# Redesigning a minibinder against a bacterial CdiI immunity protein

The target, a bacterial CdiI immunity protein domain-containing protein: MHADSLARELAGLISDYLVGELDFGSFEQAFVGLTWNAHQLGDASLDEVVKDIEHALVQSRAHVFNETEFRRWLTDALHKLAVRT

The starting minibinder: MSEKVKEQIRRKIIKAILFFEPLGEAILEKLEESLEELKEEGKISEKFIRKVLKGVKALYELPGPSYKEAERMAQEILEEAMEEEEEEEEENQ

Co-folded model of the target and the binder:
Amino acid sequence: MHADSLARELAGLISDYLVGELDFGSFEQAFVGLTWNAHQLGDASLDEVVKDIEHALVQSRAHVFNETEFRRWLTDALHKLAVRT
Amino acid sequence: MSEKVKEQIRRKIIKAILFFEPLGEAILEKLEESLEELKEEGKISEKFIRKVLKGVKALYELPGPSYKEAERMAQEILEEAMEEEEEEEEENQ
Repeated sequence: MHADSLARELAGLISDYLVGELDFGSFEQAFVGLTWNAHQLGDASLDEVVKDIEHALVQSRAHVFNETEFRRWLTDALHKLAVRT
Repeated sequence: MSEKVKEQIRRKIIKAILFFEPLGEAILEKLEESLEELKEEGKISEKFIRKVLKGVKALYELPGPSYKEAERMAQEILEEAMEEEEEEEEENQ
């Protein structure tokens, strides 16, 4: 998979969550599947975004992040994905 | 084993540790598939795969770790698996 294609799919997945089309668990499952091989693409900016979302998922599942904070992290991730194109 | 391959494996072990609680056996199957691909490419041995999977499975009984703890656990599992591979090579010399 090309890094630009993965970034677009990831942005779409984040957007689906933020507009209410996906719940947390469905987003988490899809995210892990979509990004499983992301590190192998060698794109540092994409890898940073993936790690940020991994952190946000773990912290949200542990109830360290509330929904507002989780959504902020996803919104920041969308911005990072948009500026890389 | 090259540093690129080590880092790929480390990252996947971290993901398996972080996401086993919500995803269960499915994440372990993804890890195994990835390791088998590397074995077919000649980059790791079957013994390495078994050691990694055993290490990850041993964590099933524990509460989900923080990201930093998952990084530490993944590094330890990787190092132990590489050490066993090196010991096997020394015995064959």

The site is a helical face of the target. Trp36 and His39 lie toward one end, Glu28 and Arg61 toward the other, and between them Glu54 borders a hydrophobic patch of Val32, Leu57 and Val58. The binder lays helix 1 across this face, with help from helices 2 and 4. All structures and binding outcomes here are computed predictions, with no experiment behind them.

Each mutant is built on the best design so far and compared with it. Substitutions always refer to the binder.

## 1. Q8A/F19R/S34H

The Q8A/F19R/S34H variant is predicted to lose a great deal of affinity. No reliable complex emerges, so we can only reason from the old contacts. Binder Phe19 sits against the target's Val32 and Leu57, an unpromising place for a charge, while Gln8 touches target Gln40 and Ser34 hydrogen-bonds to target Trp36.

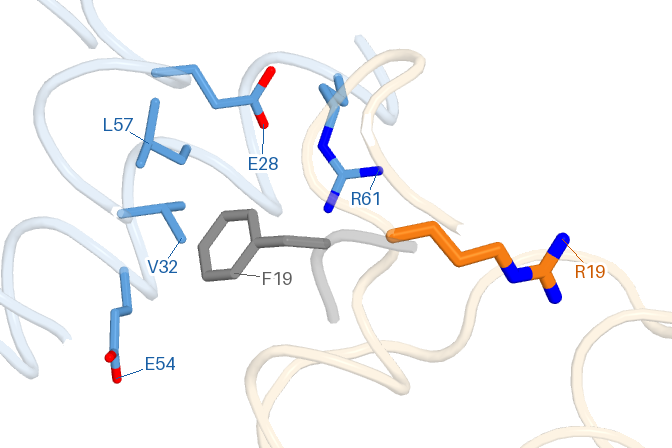
F19R beside target Glu28, Val32, Glu54 and Leu57, with the old side chain gray, the new one orange and target residues blue. Each close-up shows one of several predicted models, with close polar atoms joined by dashes; a bond that most other predictions lack is treated as absent in the text.

## 2. E7R/F19Y/S34I

The expected effect of E7R/F19Y/S34I on affinity is strongly detrimental. Again the placement is uncertain. Tyrosine may bring a hydroxyl into greasy surroundings, but isoleucine also removes the side-chain hydrogen bond to target Trp36, and the charge reverses beside target His39.

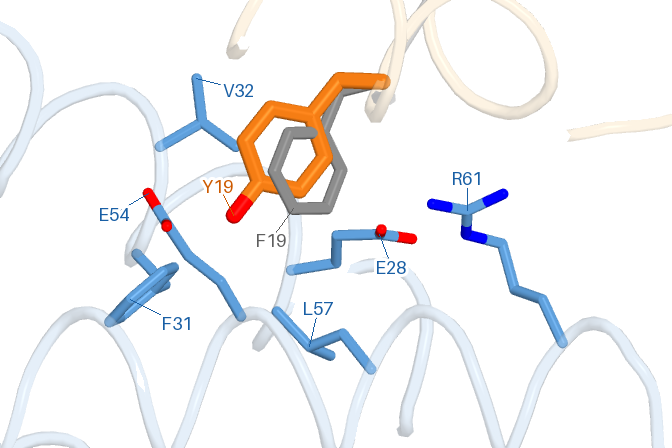
F19Y with target Phe31, Val32, Glu54 and Leu57.

## 3. K12D/K15H/F19N

For K12D/K15H/F19N, the prediction is sharply reduced binding. The docking is too doubtful to read. Both original lysines lie along target Trp36, and Lys15 reaches target Glu54; shorter replacements probably cannot span those distances, and asparagine offers little hydrophobic surface.

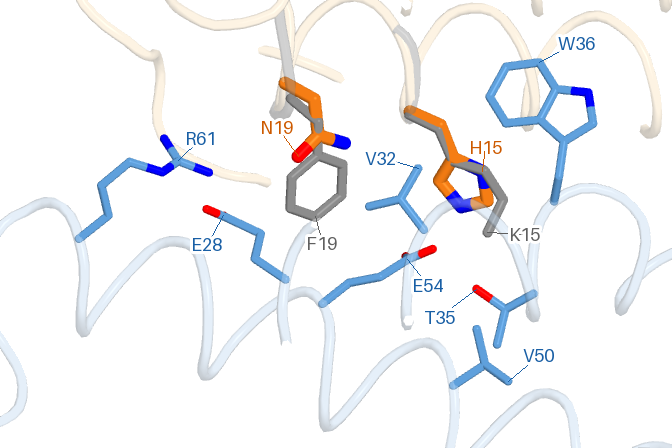
F19N and K15H, laid onto the earlier design's pose, with target Val32, Trp36 and Glu54.

## 4. Q8L/L18E/I27M

After Q8L/L18E/I27M, the modelled interface is plausibly less stable. Binder Leu8 still meets target Gln40, and Met27 adds target Val32 to its Trp36 contact. Glu18 is the likelier culprit: it stays against target Val58 but brings a negative charge near Glu54, and the backbone hydrogen bond to Arg61 disappears.

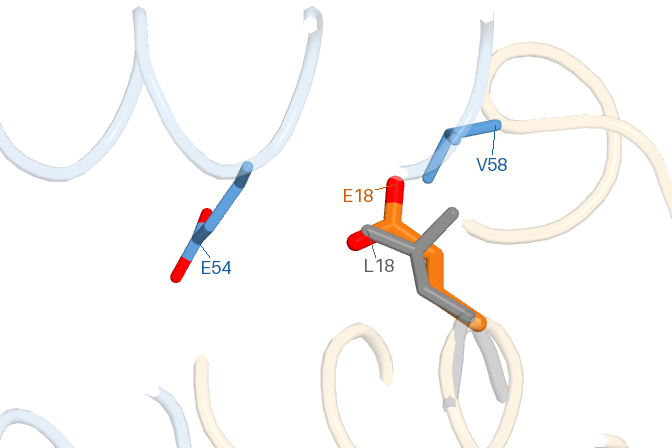
L18E with target Glu54 and Val58.

## 5. P22A/L23G/I49L

With P22A/L23G/I49L applied, predicted binding is greatly reduced. Binder Ala22 gains a backbone hydrogen bond to target Gln29 but leaves Arg61, and Gly23 gives up the leucine's hold on target Gln29 and Val32. Position 49 is away from the interface. I suspect lost packing and a floppier loop after helix 1.

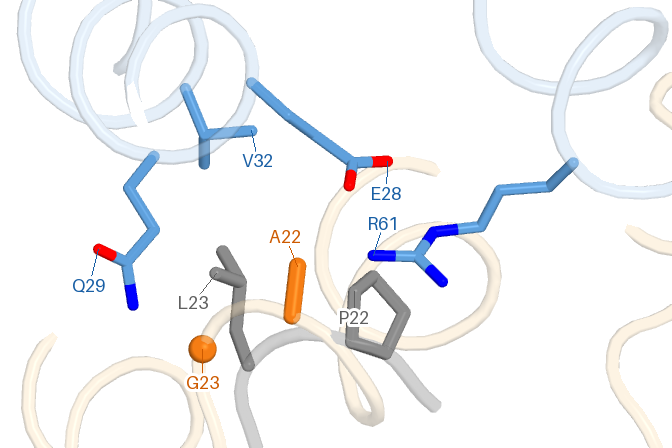
P22A and L23G with target Glu28, Gln29, Val32 and Arg61.

## 6. K15R/L18G/F19L

The K15R/L18G/F19L variant is expected to lose affinity. Binder Arg15 keeps the salt bridge to target Glu54 and adds a hydrogen bond to Thr35. However, Gly18 only grazes target Val58, and Leu19 reaches Leu57 and Val58 while leaving Glu28, Val32 and Glu54. Thinner coverage of the patch probably outweighs the polar gain.

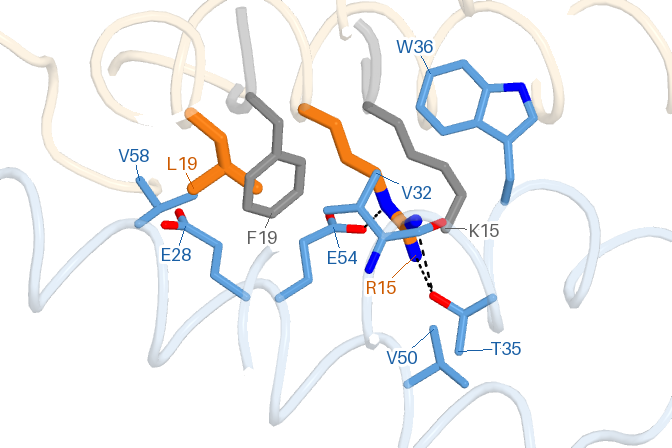
K15R and F19L with target Val32, Thr35, Glu54 and Val58.

## 7. E21R/L31G/Y67Q

The computed effect of E21R/L31G/Y67Q on affinity is severely detrimental. Binder Arg21 forfeits the salt bridge to target Arg61, Gly31 hardly reaches target Trp36, and Gln67 loses the tyrosine's hydrogen bond and packing with target Glu54. Glycine may also weaken helix 2. The blame cannot be apportioned.

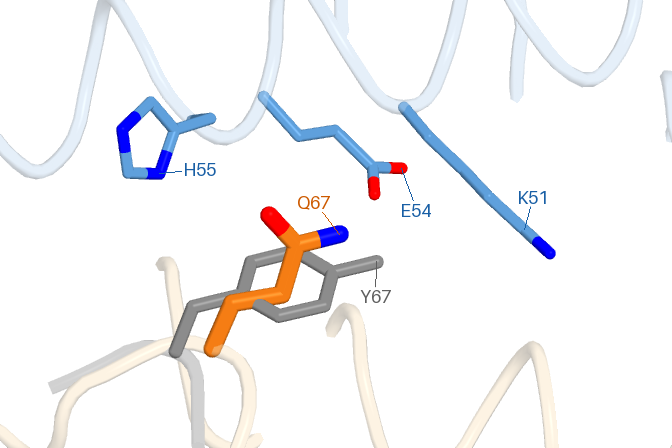
Y67Q with target Lys51, Glu54 and His55.

## 8. L18M/F19A/L31A

For L18M/F19A/L31A, the predicted result is much weaker binding. There is no trustworthy complex to inspect. Methionine is a conservative replacement beside target Val58, but the alanines presumably leave gaps over target Val32, Leu57 and Trp36.

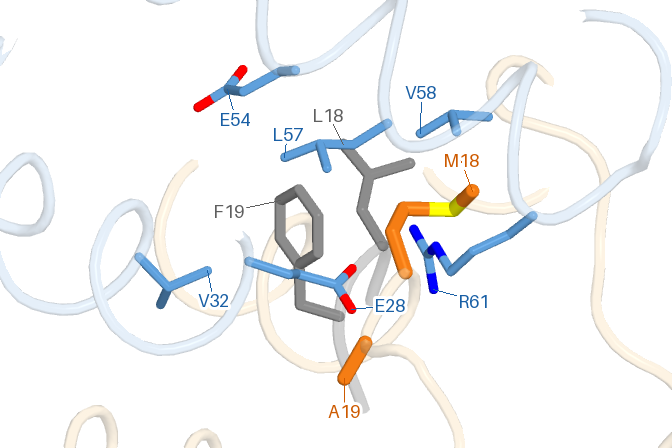
F19A and L18M with target Val32, Leu57, Val58 and Arg61.

## 9. K12F/F19W/P22L

After K12F/F19W/P22L, the predicted interface is plausibly more stable. Binder Phe12 trades the lysine's hydrogen bonds to target Asn37 and Gln40 for packing against Trp36, His39 and Gln40. Trp19 leaves target Glu28 and extends to Val58, while Leu22 rests against target Glu28 and Gln29.

Binder Lys15 exchanges its salt bridge with target Glu54 for a hydrogen bond to the Thr35 backbone. Greater nonpolar burial probably explains the gain, though no single substitution can claim it. All three are carried forward.

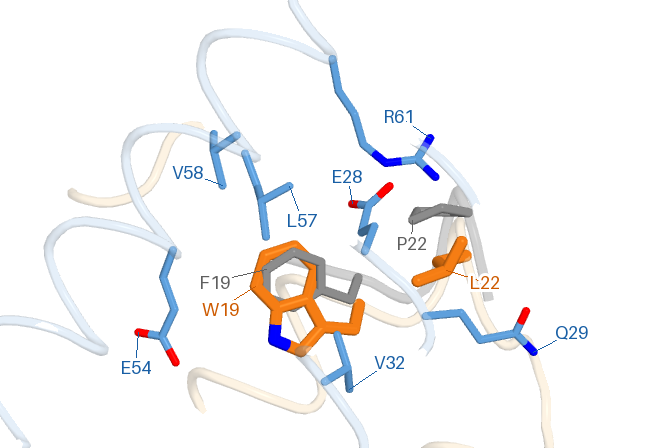
F19W and P22L with target Glu28, Gln29, Val32, Leu57 and Val58.

## 10. W19F/R72E/I77V

With W19F/R72E/I77V applied, binding is predicted to be reduced. Binder Phe19 returns to target Glu28 and loses Val58, and binder Gln8 and Phe12 both leave target His39. Positions 72 and 77 make no lasting target contact, which points toward the tryptophan's value, although an indirect effect through helix 4 remains possible.

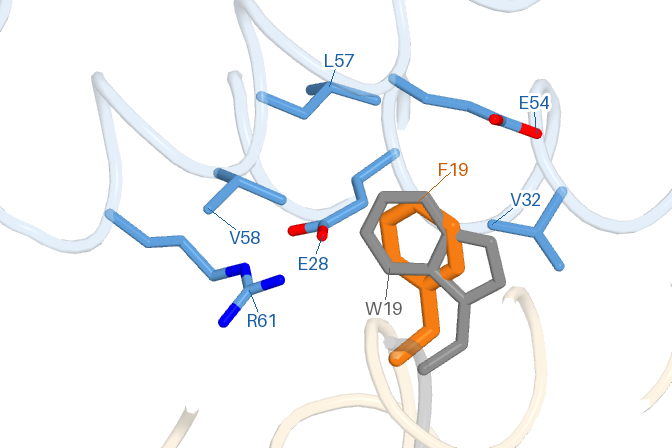
W19F with target Glu28, Val32, Leu57 and Val58.

## 11. R11E/F12M/K15Y

The R11E/F12M/K15Y variant is predicted to lose much of its affinity. Its position on the target is unresolved. The substitutions remove an aromatic ring from target Trp36 and His39, along with the amine that bonds to the target backbone. Losing both positive charges near target Glu54 may also hurt.

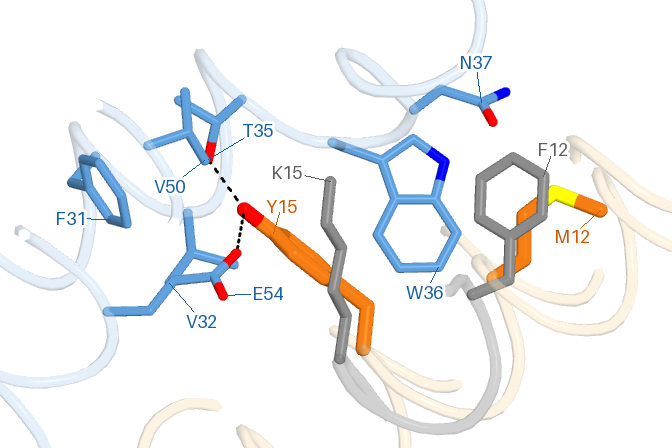
K15Y and F12M with target Thr35, Trp36, Asn37 and Glu54.

## 12. W19H/K30H/Y67S

The predicted effect of W19H/K30H/Y67S on affinity is heavily detrimental. No dependable binding mode is found. Histidine is smaller and more polar than the tryptophan covering the target's hydrophobic patch. Binder Lys30's contact with target Trp36 and Tyr67's with target Glu54 and His55 are also at risk.

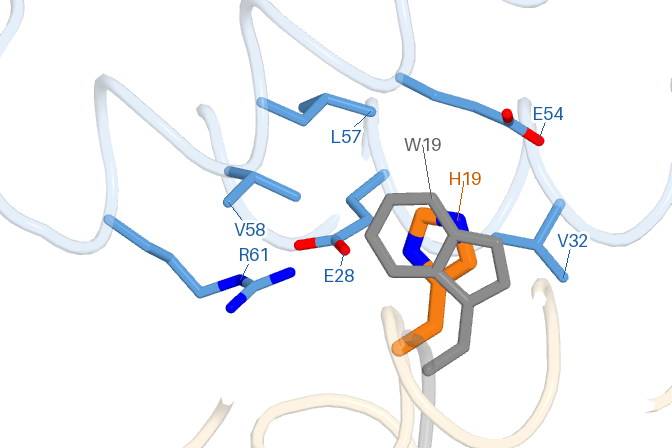
W19H with target Val32, Glu54, Leu57 and Val58.

## 13. W19F/L31A/Y67M

For W19F/L31A/Y67M, the expectation is far weaker binding. The complex cannot be placed with confidence. Mutant 10 carries W19F with a milder loss, so trimming binder Leu31 beside target Trp36, or removing the Tyr67 ring beside target Glu54 and His55, probably adds to the damage.

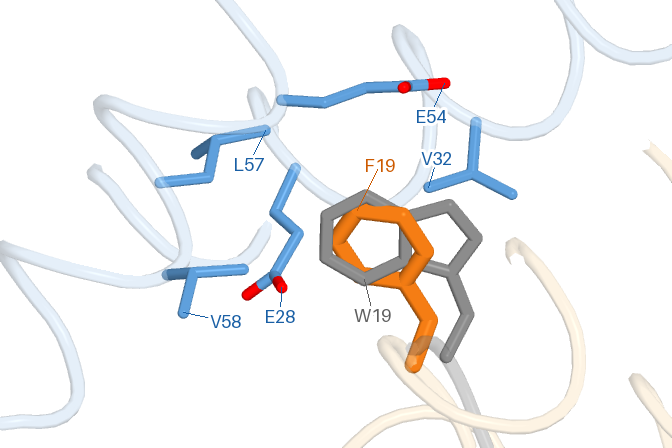
W19F with target Val32, Glu54, Leu57 and Val58.

## 14. Q8N/I14F/S66T

After Q8N/I14F/S66T, the modelled interface is plausibly more stable. Binder Asn8 keeps the backbone hydrogen bond to target His39 and adds a side-chain one, so the shorter amide may fit better. Phe14 merely brushes target Glu54, and Thr66 makes no lasting contact.

Next door, binder Tyr67 gains target Val58 while losing its hydrogen bond to Glu54. Either local change could contribute, and all three substitutions are kept.

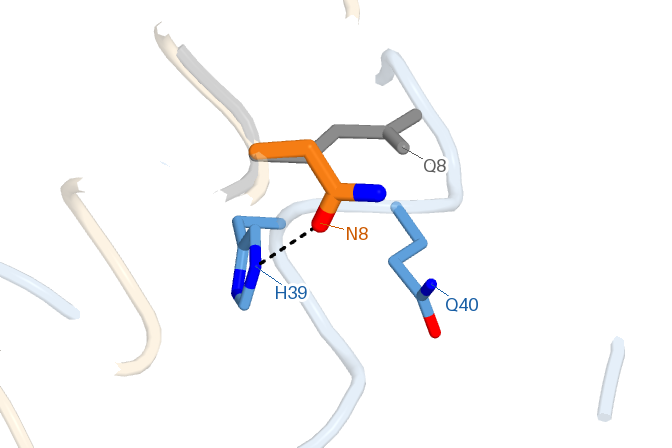
Q8N with target His39 and Gln40.

## 15. N8Y/F12H/L22N

With N8Y/F12H/L22N applied, computed binding is greatly reduced. Binder Tyr8 abandons the hydrogen bonds to target His39 and leans on Gln40. His12 hydrogen-bonds to target Trp36 and Asn37, and Asn22 to target Glu28. These new bonds apparently do not repay the lost ones and the sacrificed nonpolar surface, perhaps because they compete with water.

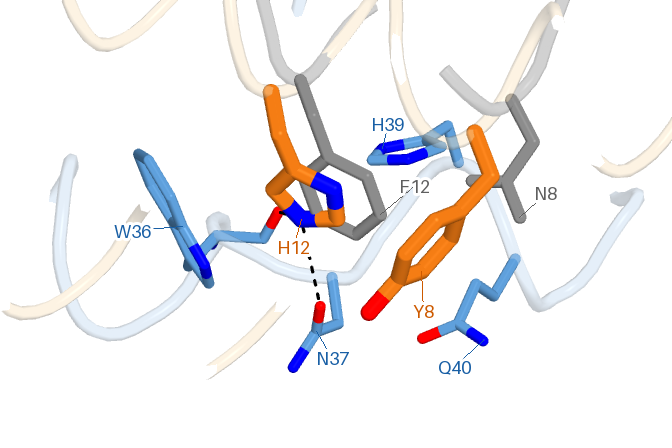
F12H and N8Y with target Trp36, Asn37, His39 and Gln40.

## 16. F12K/W19F/L22S

The F12K/W19F/L22S variant is expected to suffer a large loss of affinity. Binder Lys12 and Phe19 recover their starting contacts, Ser22 scarcely reaches target Glu28, and both Lys12 and Lys15 end up without their hold on target His39. This supports the combined value of the larger hydrophobic residues.

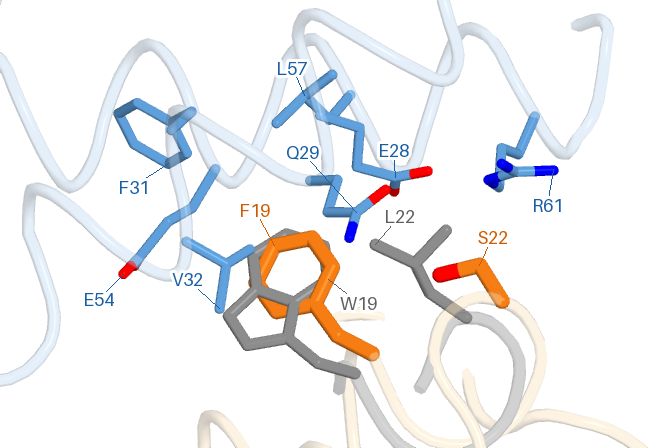
W19F and L22S with target Glu28, Gln29, Val32 and Leu57.

## What the target wants

The best design overall is mutant 14, which carries Q8N/K12F/I14F/F19W/P22L/S66T relative to the start and has a confidently predicted interface.

Its sequence: MSEKVKENIRRFIFKAILWFELLGEAILEKLEESLEELKEEGKISEKFIRKVLKGVKALYELPGPTYKEAERMAQEILEEAMEEEEEEEEENQ

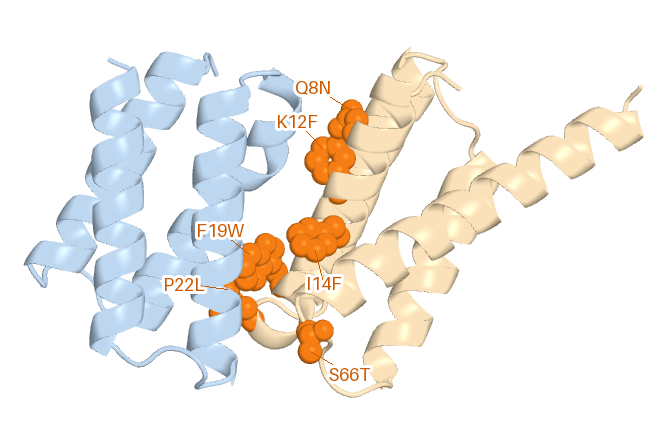
The final complex, with the target pale blue, the binder pale orange and side chains that differ from the start as orange spheres.

The predictions favor broad hydrophobic coverage from helix 1. Binder position 19 suits a large nonpolar ring, preferably tryptophan, over target Val32 and Leu57. Leucines at binder positions 18, 22 and 23 extend that coverage to target Val58, Glu28 and Gln29. Around target Trp36, the favored arrangement is binder Phe12, Ile27, Lys30 and Leu31, with Ser34 supplying a hydrogen bond.

The favored polar contacts are binder Asn8 to target His39, Lys15 to the target backbone at Thr35 and Trp36, and Arg11 to target Glu54. Binder Tyr67 adds a ring against target Glu54, His55 and Val58.

The predictions argue against small or more polar residues at binder positions 19 and 22, glycine or alanine in place of the interface leucines, and acidic side chains near target Glu54. Extra hydrogen bonds do not reliably make up for lost packing. Because every mutant combines substitutions, these preferences are firmer as a pattern than at any single position.